# Antibody mutations at a HEPN domain interface

The binder, an antibody Fv, covered a patch of helices and connecting loops on a HEPN domain-containing protein from Chloroflexota. This surface mixed hydrophobic side chains with glutamines and charged residues.

Target sequence: MNSRHTWQQEYQSEIEHAELARLNGNAGMARVCARRAAGIVIGEYLARHGYSKLTHSAYDRIALFNRLPEVDQGLKIIAQHFLLKVNKNHEFAQDLDLIKDAQILKKTLLTNEN

Starting design: VH: QVQLQQPGTDLVKPGASVKLSCKASGYTFTGSYMHWVKQRPGQGLEWIGNIFPEYGLTNQNEKFKNKATLTVDKSSSTAYMHLSSLTSEDSAVYYCAIGYNPGSYWGQGTTLTVSS VL: DIVMTQSQKFMSTSVGDRVSVTCKASQNELSLQAWYQQKPGQSPKALIYSASKRYSGVPDRFTGSGSGTDFTLTISDVQSEDLTEYFCEQVSADTDTFGGGTKLEIK

In silico complex, binder last:
Amino acid sequence: MNSRHTWQQEYQSEIEHAELARLNGNAGMARVCARRAAGIVIGEYLARHGYSKLTHSAYDRIALFNRLPEVDQGLKIIAQHFLLKVNKNHEFAQDLDLIKDAQILKKTLLTNEN
Amino acid sequence: QVQLQQPGTDLVKPGASVKLSCKASGYTFTGSYMHWVKQRPGQGLEWIGNIFPEYGLTNQNEKFKNKATLTVDKSSSTAYMHLSSLTSEDSAVYYCAIGYNPGSYWGQGTTLTVSS
Amino acid sequence: DIVMTQSQKFMSTSVGDRVSVTCKASQNELSLQAWYQQKPGQSPKALIYSASKRYSGVPDRFTGSGSGTDFTLTISDVQSEDLTEYFCEQVSADTDTFGGGTKLEIK
């Protein structure tokens, strides 16, 4: 942990770890890192909208985000991708790019600060 | 305009099963949780569970785990709740509901009567 | 599982008064808490989501407040149509829990 820690740095780190895991054929780790990246984005969104003392669980943040009535339904569908049961056969994951999904959530929910 | 249409009444015998329906219109059916709520006469609201229609993902109150099964038909924008092994304790009004900005929408409720 | 307790089943008030309906959660959860109004013979109507945000069309005399385990619905300038039943709800990641309800009655 260093003094320059930000949600943007944590998000970028998880995206990079997800990309590396995917390149190395580790689909499980790629999904975990992508979910963490989505959890960071959604956590920042929730904090900006007055939801303090949130759980640290990425899964719980994403699940709660999908319960918010003000959230666009298209974003809820994208966020649900991170809540799908991980099975050993990967049948759902083949049609889903969770890294891209996390990037869409960031772009749509948060102002680009670069 | 968002609408949730439920049949008004259903009368069934103890021990039977019933499938309650909730037909949705006026919003993207697959992108919002559909909730089911029970209310016995003169009593409060009891959450049964919900389903996210795009993927069929459900959450359920543990109390109803072996009583209610939630499903959807995406092609008809209809949610279903199957209630099994009916007893007089199952006599109630059953609502479907969603939260969708700018509002919250509830069906009219189905009054289920379980009587010999 | 979270238990939501509305300790007063009945409360007396008068038109024009300010009244507060309280609700207590058994565990400190996220502030995804809601309030509903139900008139006799009608479906519930959502008033408040996320503890303090009003749904569209809900009069601003209805105010939600609280966090952690203690939540309050305050009705200022009570109207005759407000003399009905109110339910709190706690929304968690995978469950919803309603309180037992509080009926507002004329004093």

H: and L: mark the binder's heavy and light chains, each numbered sequentially, and unprefixed residues belong to the target. Initially, the heavy chain lay mainly along the helix from Gln73 to His81, while the light chain covered residues from Tyr51 to Glu70. All structures and outcomes were computed, and none was tested experimentally.

## 1. L:Ser31Gly

With L:Ser31Gly, the complex was predicted to form about as readily as with the starting design. The CDR-L1 serine had only grazed Tyr51, and glycine made no lasting contact, so there was apparently little to lose. The starting design remained the running best.

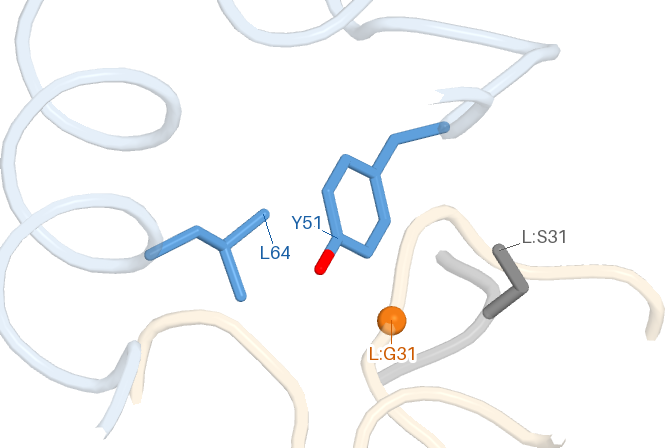
L:Ser31Gly is shown with Tyr51 and Leu64, with the old side chain in gray, the new residue in orange and target residues in blue. These views use one predicted model apiece and draw its polar contacts as dashes; some don't hold up in repeat predictions, and the text doesn't count them.

## 2. H:Gly31Ser

The H:Gly31Ser variant was predicted to bind far more weakly than the running best. The CDR-H1 glycine had brushed Gln73, Lys76 and Ile77, and with serine the binder could not be placed reliably. Even a small side chain may have crowded the helix or disturbed a loop shape that depended on glycine. Glycine stayed.

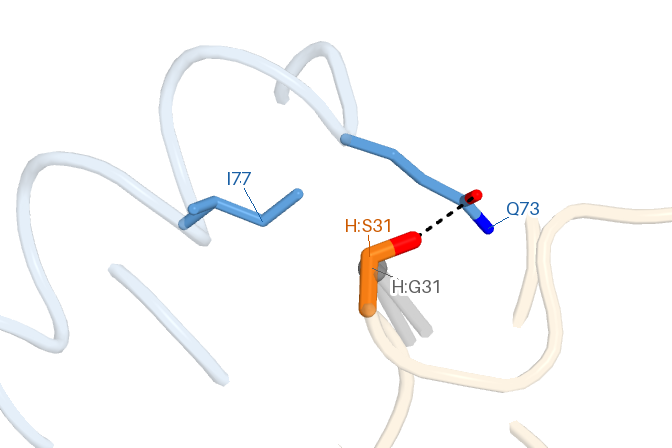
H:Gly31Ser is shown with Gln73 and Ile77.

## 3. H:Thr28Glu + H:Ser32Phe

With H:Thr28Glu + H:Ser32Phe, the binder ranked far below the running best in predicted binding. Both original CDR-H1 residues had hydrogen-bonded to Gln73, whereas the variant had no dependable binding position. Adding charge and bulk around that glutamine may have disrupted the fit, but neither mutation could be blamed alone. Both were dropped.

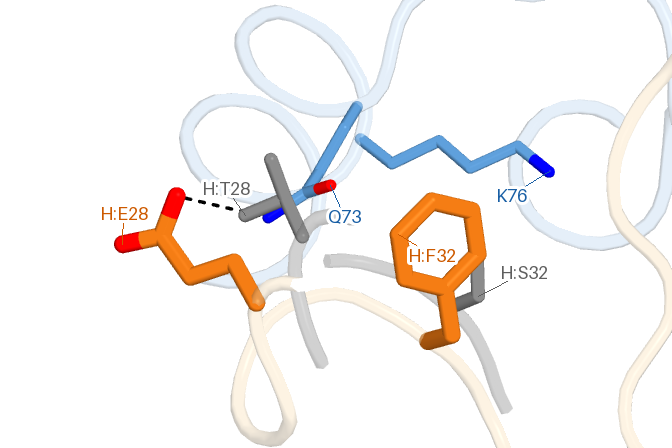
H:Thr28Glu + H:Ser32Phe is shown with Gln73 and Lys76.

## 4. H:Glu54His + L:Ala93Val

After H:Glu54His + L:Ala93Val, the complex was expected to form about as readily as before. In CDR-H2, histidine rested against Ile77, which glutamate had scarcely reached, and in CDR-L3, valine met Asp60 as alanine had. L:Leu30 also reached Asp60, but H:Thr28 lost its side-chain hydrogen bond to Gln73. These changes may have offset each other, and the pair was not kept.

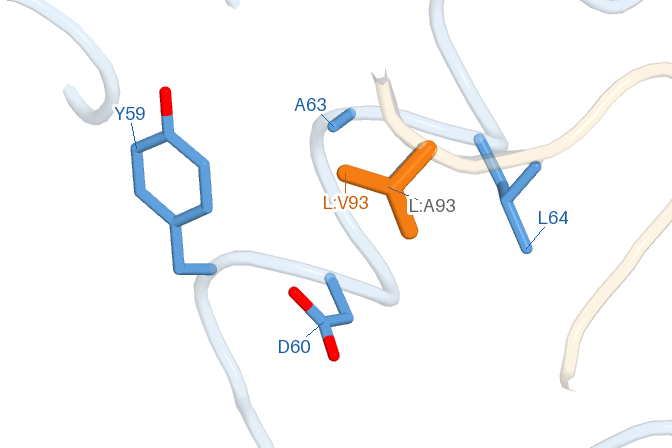
L:Ala93Val is shown with Tyr59, Asp60, Ala63 and Leu64.

## 5. H:Leu57Gln

The H:Leu57Gln variant was predicted to bind more tightly than the running best. The CDR-H2 leucine had simply leaned on Leu84. Glutamine kept that contact, added Leu83, and hydrogen-bonded to Gln80 and the Leu83 backbone, although H:Tyr33 lost touch with Asn66. A polar amide probably suited this helix end better than a purely hydrophobic side chain. The variant became the running best.

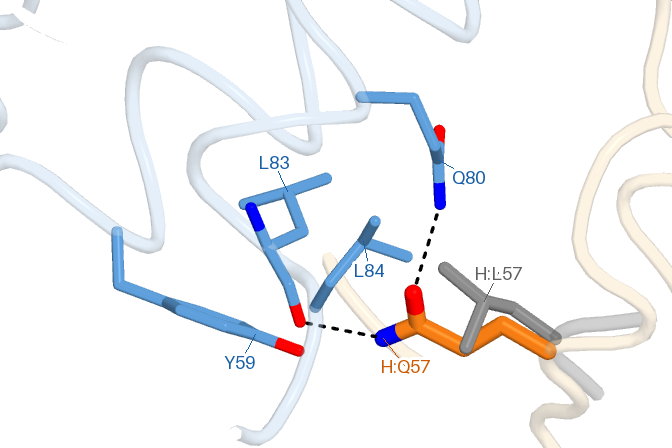
H:Leu57Gln is shown with Tyr59, Gln80, Leu83 and Leu84.

## 6. H:Thr30Lys + H:Phe52Pro

With H:Thr30Lys + H:Phe52Pro, predicted binding fell below that of the running best. The CDR-H1 lysine firmed up a marginal contact with Ile77 and hydrogen-bonded to Gln80 through its backbone. In CDR-H2, however, the phenylalanine ring had covered Lys76, Ile77 and Gln80, while proline only skimmed Gln80. H:Tyr33 also lost its hold on Arg67 and Gln80. Removing the ring plausibly outweighed the gains, though it was not tested alone. Neither mutation was kept.

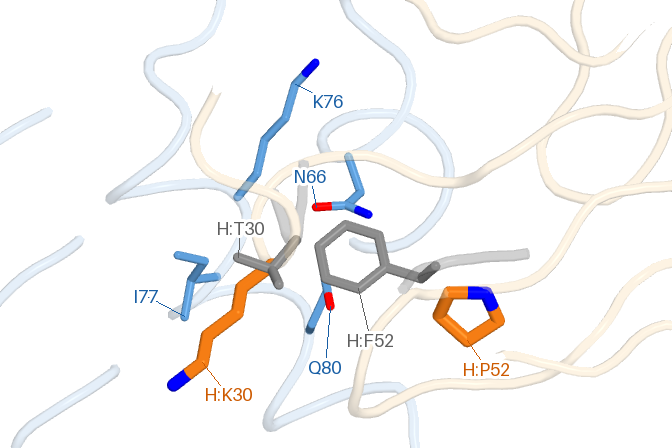
H:Thr30Lys + H:Phe52Pro is shown with Asn66, Lys76, Ile77 and Gln80.

## 7. H:Pro102Tyr + L:Ser31Leu

With H:Pro102Tyr + L:Ser31Leu, the complex was predicted to form more readily. The CDR-H3 proline had made no stable contact. Tyrosine formed a backbone-to-backbone hydrogen bond with Pro69 and took over from H:Asn101 against Glu70, while L:Tyr49 gained a hydrogen bond to Glu70.

In CDR-L1, serine had grazed Ser52 and leucine found no steady partner. Proline lacks a backbone NH, so replacing it was the likelier source of the gain, though this was not isolated. Both mutations entered the running best.

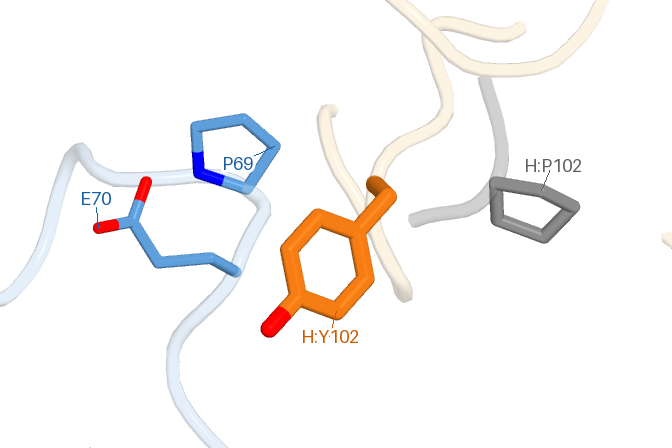
H:Pro102Tyr is shown with Pro69 and Glu70.

## 8. H:Ser32Asp + L:Leu30Phe

The H:Ser32Asp + L:Leu30Phe variant was modelled as a tighter binder than the running best. Aspartate preserved serine's hydrogen bond to Gln73, settled against that residue and added a salt bridge to Lys76. In CDR-L1, phenylalanine covered Leu54, Thr55 and Leu64 as leucine had, while L:Leu32 lost contact with Leu68. The charge pairing, the larger hydrophobic surface or both could have helped. Both mutations were carried forward.

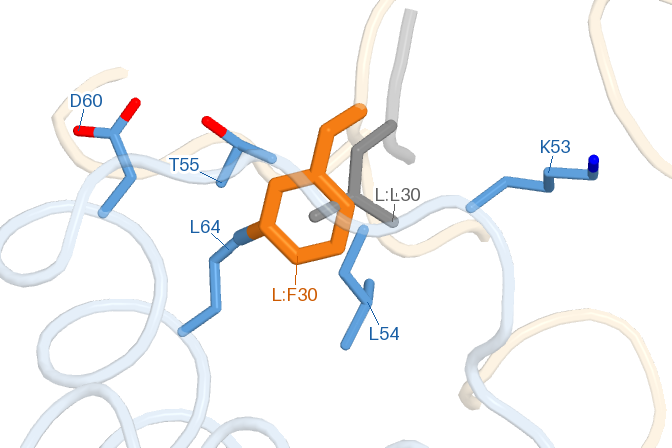
L:Leu30Phe is shown with the target's Lys53, Leu54, Thr55, Asp60 and Leu64.

## 9. H:Asn50Ile + H:Phe52Tyr

With H:Asn50Ile + H:Phe52Tyr, the binder was predicted to rank below the running best. In CDR-H2, isoleucine lay against Arg67, which asparagine had hardly touched. Tyrosine kept Gln80 but traded Lys76 and Ile77 for Asn66 and Leu83. H:Tyr33 lost its hydrogen bond to Gln80, and H:Tyr55 lost its packing against Ile77 and Gln80. The pair seemed to unsettle the aromatic cluster on this helix and was dropped.

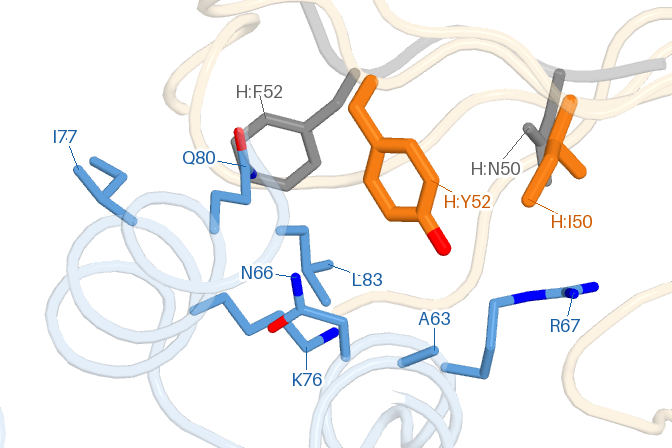
H:Asn50Ile + H:Phe52Tyr is shown with Ala63, Asn66, Arg67, Lys76, Ile77, Gln80 and Leu83.

## 10. H:Asp32Pro + H:Tyr100Phe

After H:Asp32Pro + H:Tyr100Phe, the complex was expected to form less readily. Both positions still touched Gln73, but proline gave up the hydrogen bond to it and the salt bridge to Lys76. The light chain's contacts also shifted: L:Phe30 left Leu54 and Thr55, and L:Ser50 lost its bond to Tyr51, while L:Leu31 reached Asp60 and Leu64 and L:Leu32 regained Leu68. Losing the carboxylate was a plausible cause, although the CDR-H3 mutation could have contributed. The running best was unchanged.

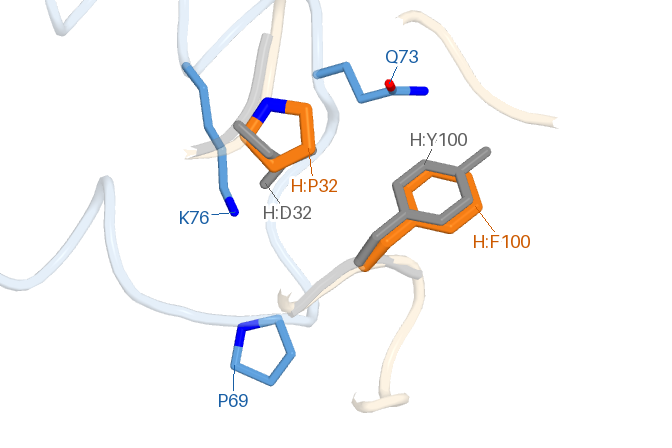
H:Asp32Pro + H:Tyr100Phe is shown with Pro69, Gln73 and Lys76.

## 11. H:Phe52Tyr + H:Tyr102Arg

The H:Phe52Tyr + H:Tyr102Arg variant was predicted to bind more weakly than the running best. Arginine preserved the contacts with Pro69 and Glu70. As in variant 9, H:Tyr52 lacked phenylalanine's contacts with Lys76 and Ile77, and H:Tyr55 came off Ile77, suggesting that the extra hydroxyl fitted poorly. New hydrogen bonds from H:Gln57 to the Lys85 backbone and from the L:Asn28 backbone to the target's Lys53 did not compensate. The pair was discarded.

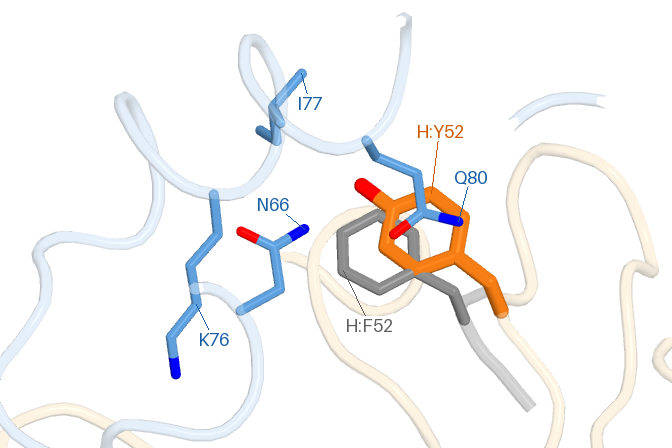
H:Phe52Tyr is shown with Asn66, Lys76, Ile77 and Gln80.

## 12. H:His35Phe + H:Tyr102Arg

With H:His35Phe + H:Tyr102Arg, the binder ranked alongside the running best in predicted binding. In CDR-H1, phenylalanine lost histidine's faint contact with Arg67, while H:Tyr33 gained packing against Asn66 and Gln80. Arginine again kept the backbone bond to Pro69 and lay against Glu70. This suggested that H:102 did not need a ring, and that H:Phe52Tyr had been the liability in variant 11. Neither mutation was adopted.

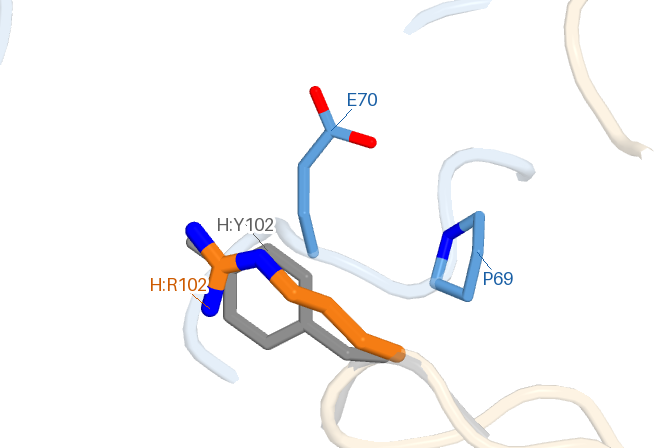
H:Tyr102Arg is shown with Pro69 and Glu70.

## 13. H:Gln57Asn + L:Val91Ile

With H:Gln57Asn + L:Val91Ile, the complex was predicted to form about as readily as with the running best. The shorter asparagine still touched Leu84 but lost the hydrogen bonds to Gln80 and Leu83. In CDR-L3, isoleucine met Arg67 as valine had. Either polarity at H:57 mattered more than those particular bonds, or isoleucine may have masked their loss. Glutamine and valine stayed.

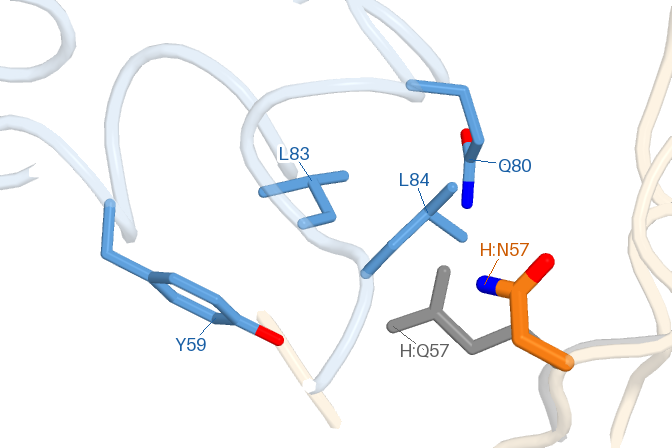
H:Gln57Asn is shown with Tyr59, Gln80, Leu83 and Leu84.

## 14. L:Tyr49Asn

The L:Tyr49Asn variant and the running best were predicted to bind about equally. The framework tyrosine had touched Pro69 and Glu70 and hydrogen-bonded to the latter. Asparagine kept only Pro69, and the salt bridge from L:Lys53 to Glu70 also disappeared. These Glu70 interactions apparently added little, perhaps because water could replace them. Tyrosine was retained.

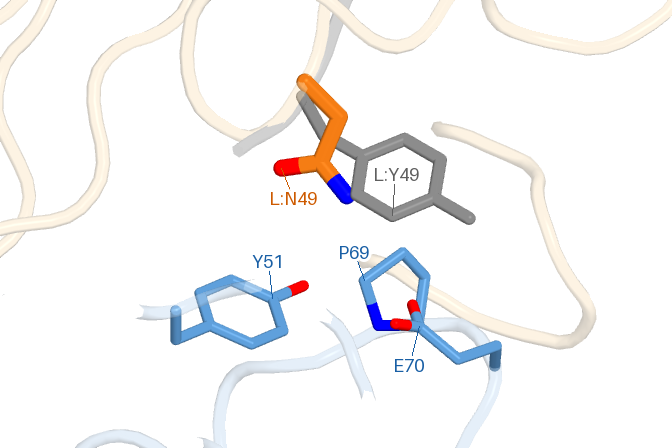
L:Tyr49Asn is shown with Tyr51, Pro69 and Glu70.

## 15. H:Gly31Leu + H:Asp32Ser

With H:Gly31Leu + H:Asp32Ser, predicted binding ranked far below that of the running best. Leucine pressed against Gln73 and Ile77, which glycine had only brushed. Serine kept the hydrogen bond to Gln73 but lost the salt bridge. H:Glu54 gained contact with Ile77, while H:Phe52 lost Lys76. Serine had been workable at H:32 earlier, so bulk at H:31 probably added to the cost of losing the charge. Both mutations were dropped.

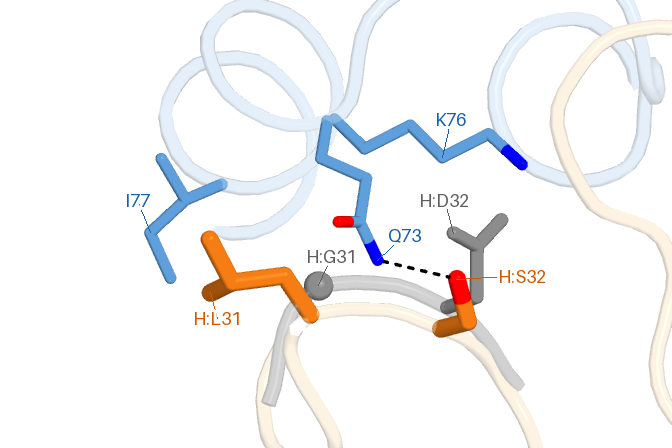
H:Gly31Leu + H:Asp32Ser is shown with Gln73, Lys76 and Ile77.

## 16. H:Gly31Ile + L:Lys53Asn

After H:Gly31Ile + L:Lys53Asn, the complex was expected to form far less readily. Isoleucine met Gln73 and Ile77 as leucine had, and H:Phe52 again lost Lys76. In CDR-L2, asparagine only grazed Tyr51, giving up lysine's hydrogen bond to it and the salt bridge to Glu70. That bridge had seemed dispensable in variant 14, which pointed toward H:31, although the Tyr51 loss could also have mattered. The running best stood.

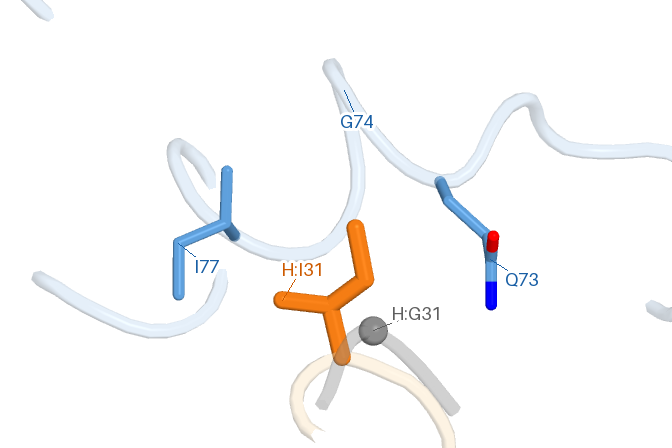
H:Gly31Ile is shown with Gln73, Gly74 and Ile77.

## 17. H:Asp32Phe + L:Phe30Leu

The H:Asp32Phe + L:Phe30Leu variant was predicted to bind far more weakly than the running best. Phenylalanine lay against Gln73 and Lys76 without aspartate's hydrogen bond or salt bridge. Gln73 also lost its bond to the H:Thr28 backbone and its contact with H:Tyr100. L:Leu30 no longer held Leu54, Thr55 or Leu64, although leucine had done so originally. Together with variant 3, this suggested that a ring at H:32 disturbed the wider fit, though neither variant isolated it. The pair was not kept.

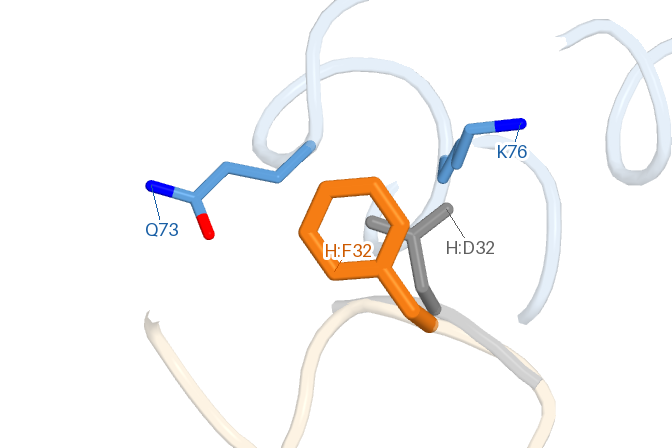
H:Asp32Phe is shown with Gln73 and Lys76.

## The overall best design

Variant 8 was the overall best and ranked far above the starting design in predicted binding. It carried H:Ser32Asp + H:Leu57Gln + H:Pro102Tyr + L:Leu30Phe + L:Ser31Leu, and its interface was modelled with confidence.

Final design: VH: QVQLQQPGTDLVKPGASVKLSCKASGYTFTGDYMHWVKQRPGQGLEWIGNIFPEYGQTNQNEKFKNKATLTVDKSSSTAYMHLSSLTSEDSAVYYCAIGYNYGSYWGQGTTLTVSS VL: DIVMTQSQKFMSTSVGDRVSVTCKASQNEFLLQAWYQQKPGQSPKALIYSASKRYSGVPDRFTGSGSGTDFTLTISDVQSEDLTEYFCEQVSADTDTFGGGTKLEIK

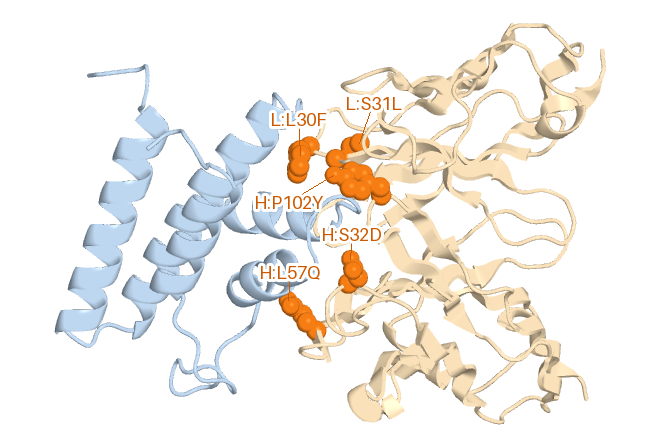
The final complex is shown with the target in pale blue, the binder in pale orange and side chains that differ from the start as orange spheres.

## What this target wants from a binder

The predictions favored a close heavy-chain fit along the helix from Gln73 to Leu83. This meant glycine at H:31, aspartate at H:32 to pair with Gln73 and Lys76, and phenylalanine at H:52 over Lys76, Ile77 and Gln80, flanked by H:Tyr33 and H:Tyr55. They also favored a polar amide at H:57 and a residue at H:102, such as tyrosine or arginine, whose backbone could bond to Pro69.

In the best design's light chain, hydrophobic L:Phe30 and L:Leu32 covered the area around Leu64, while L:Val91 and the acidic L:Asp96 engaged Arg67. Positions L:31, L:49 and L:93 appeared more tolerant of change.

The predictions argued most strongly against a side chain at H:31, even one that added contacts. They also disfavored variants with phenylalanine or proline at H:32, or proline or tyrosine at H:52, although each of these was tried only alongside another mutation.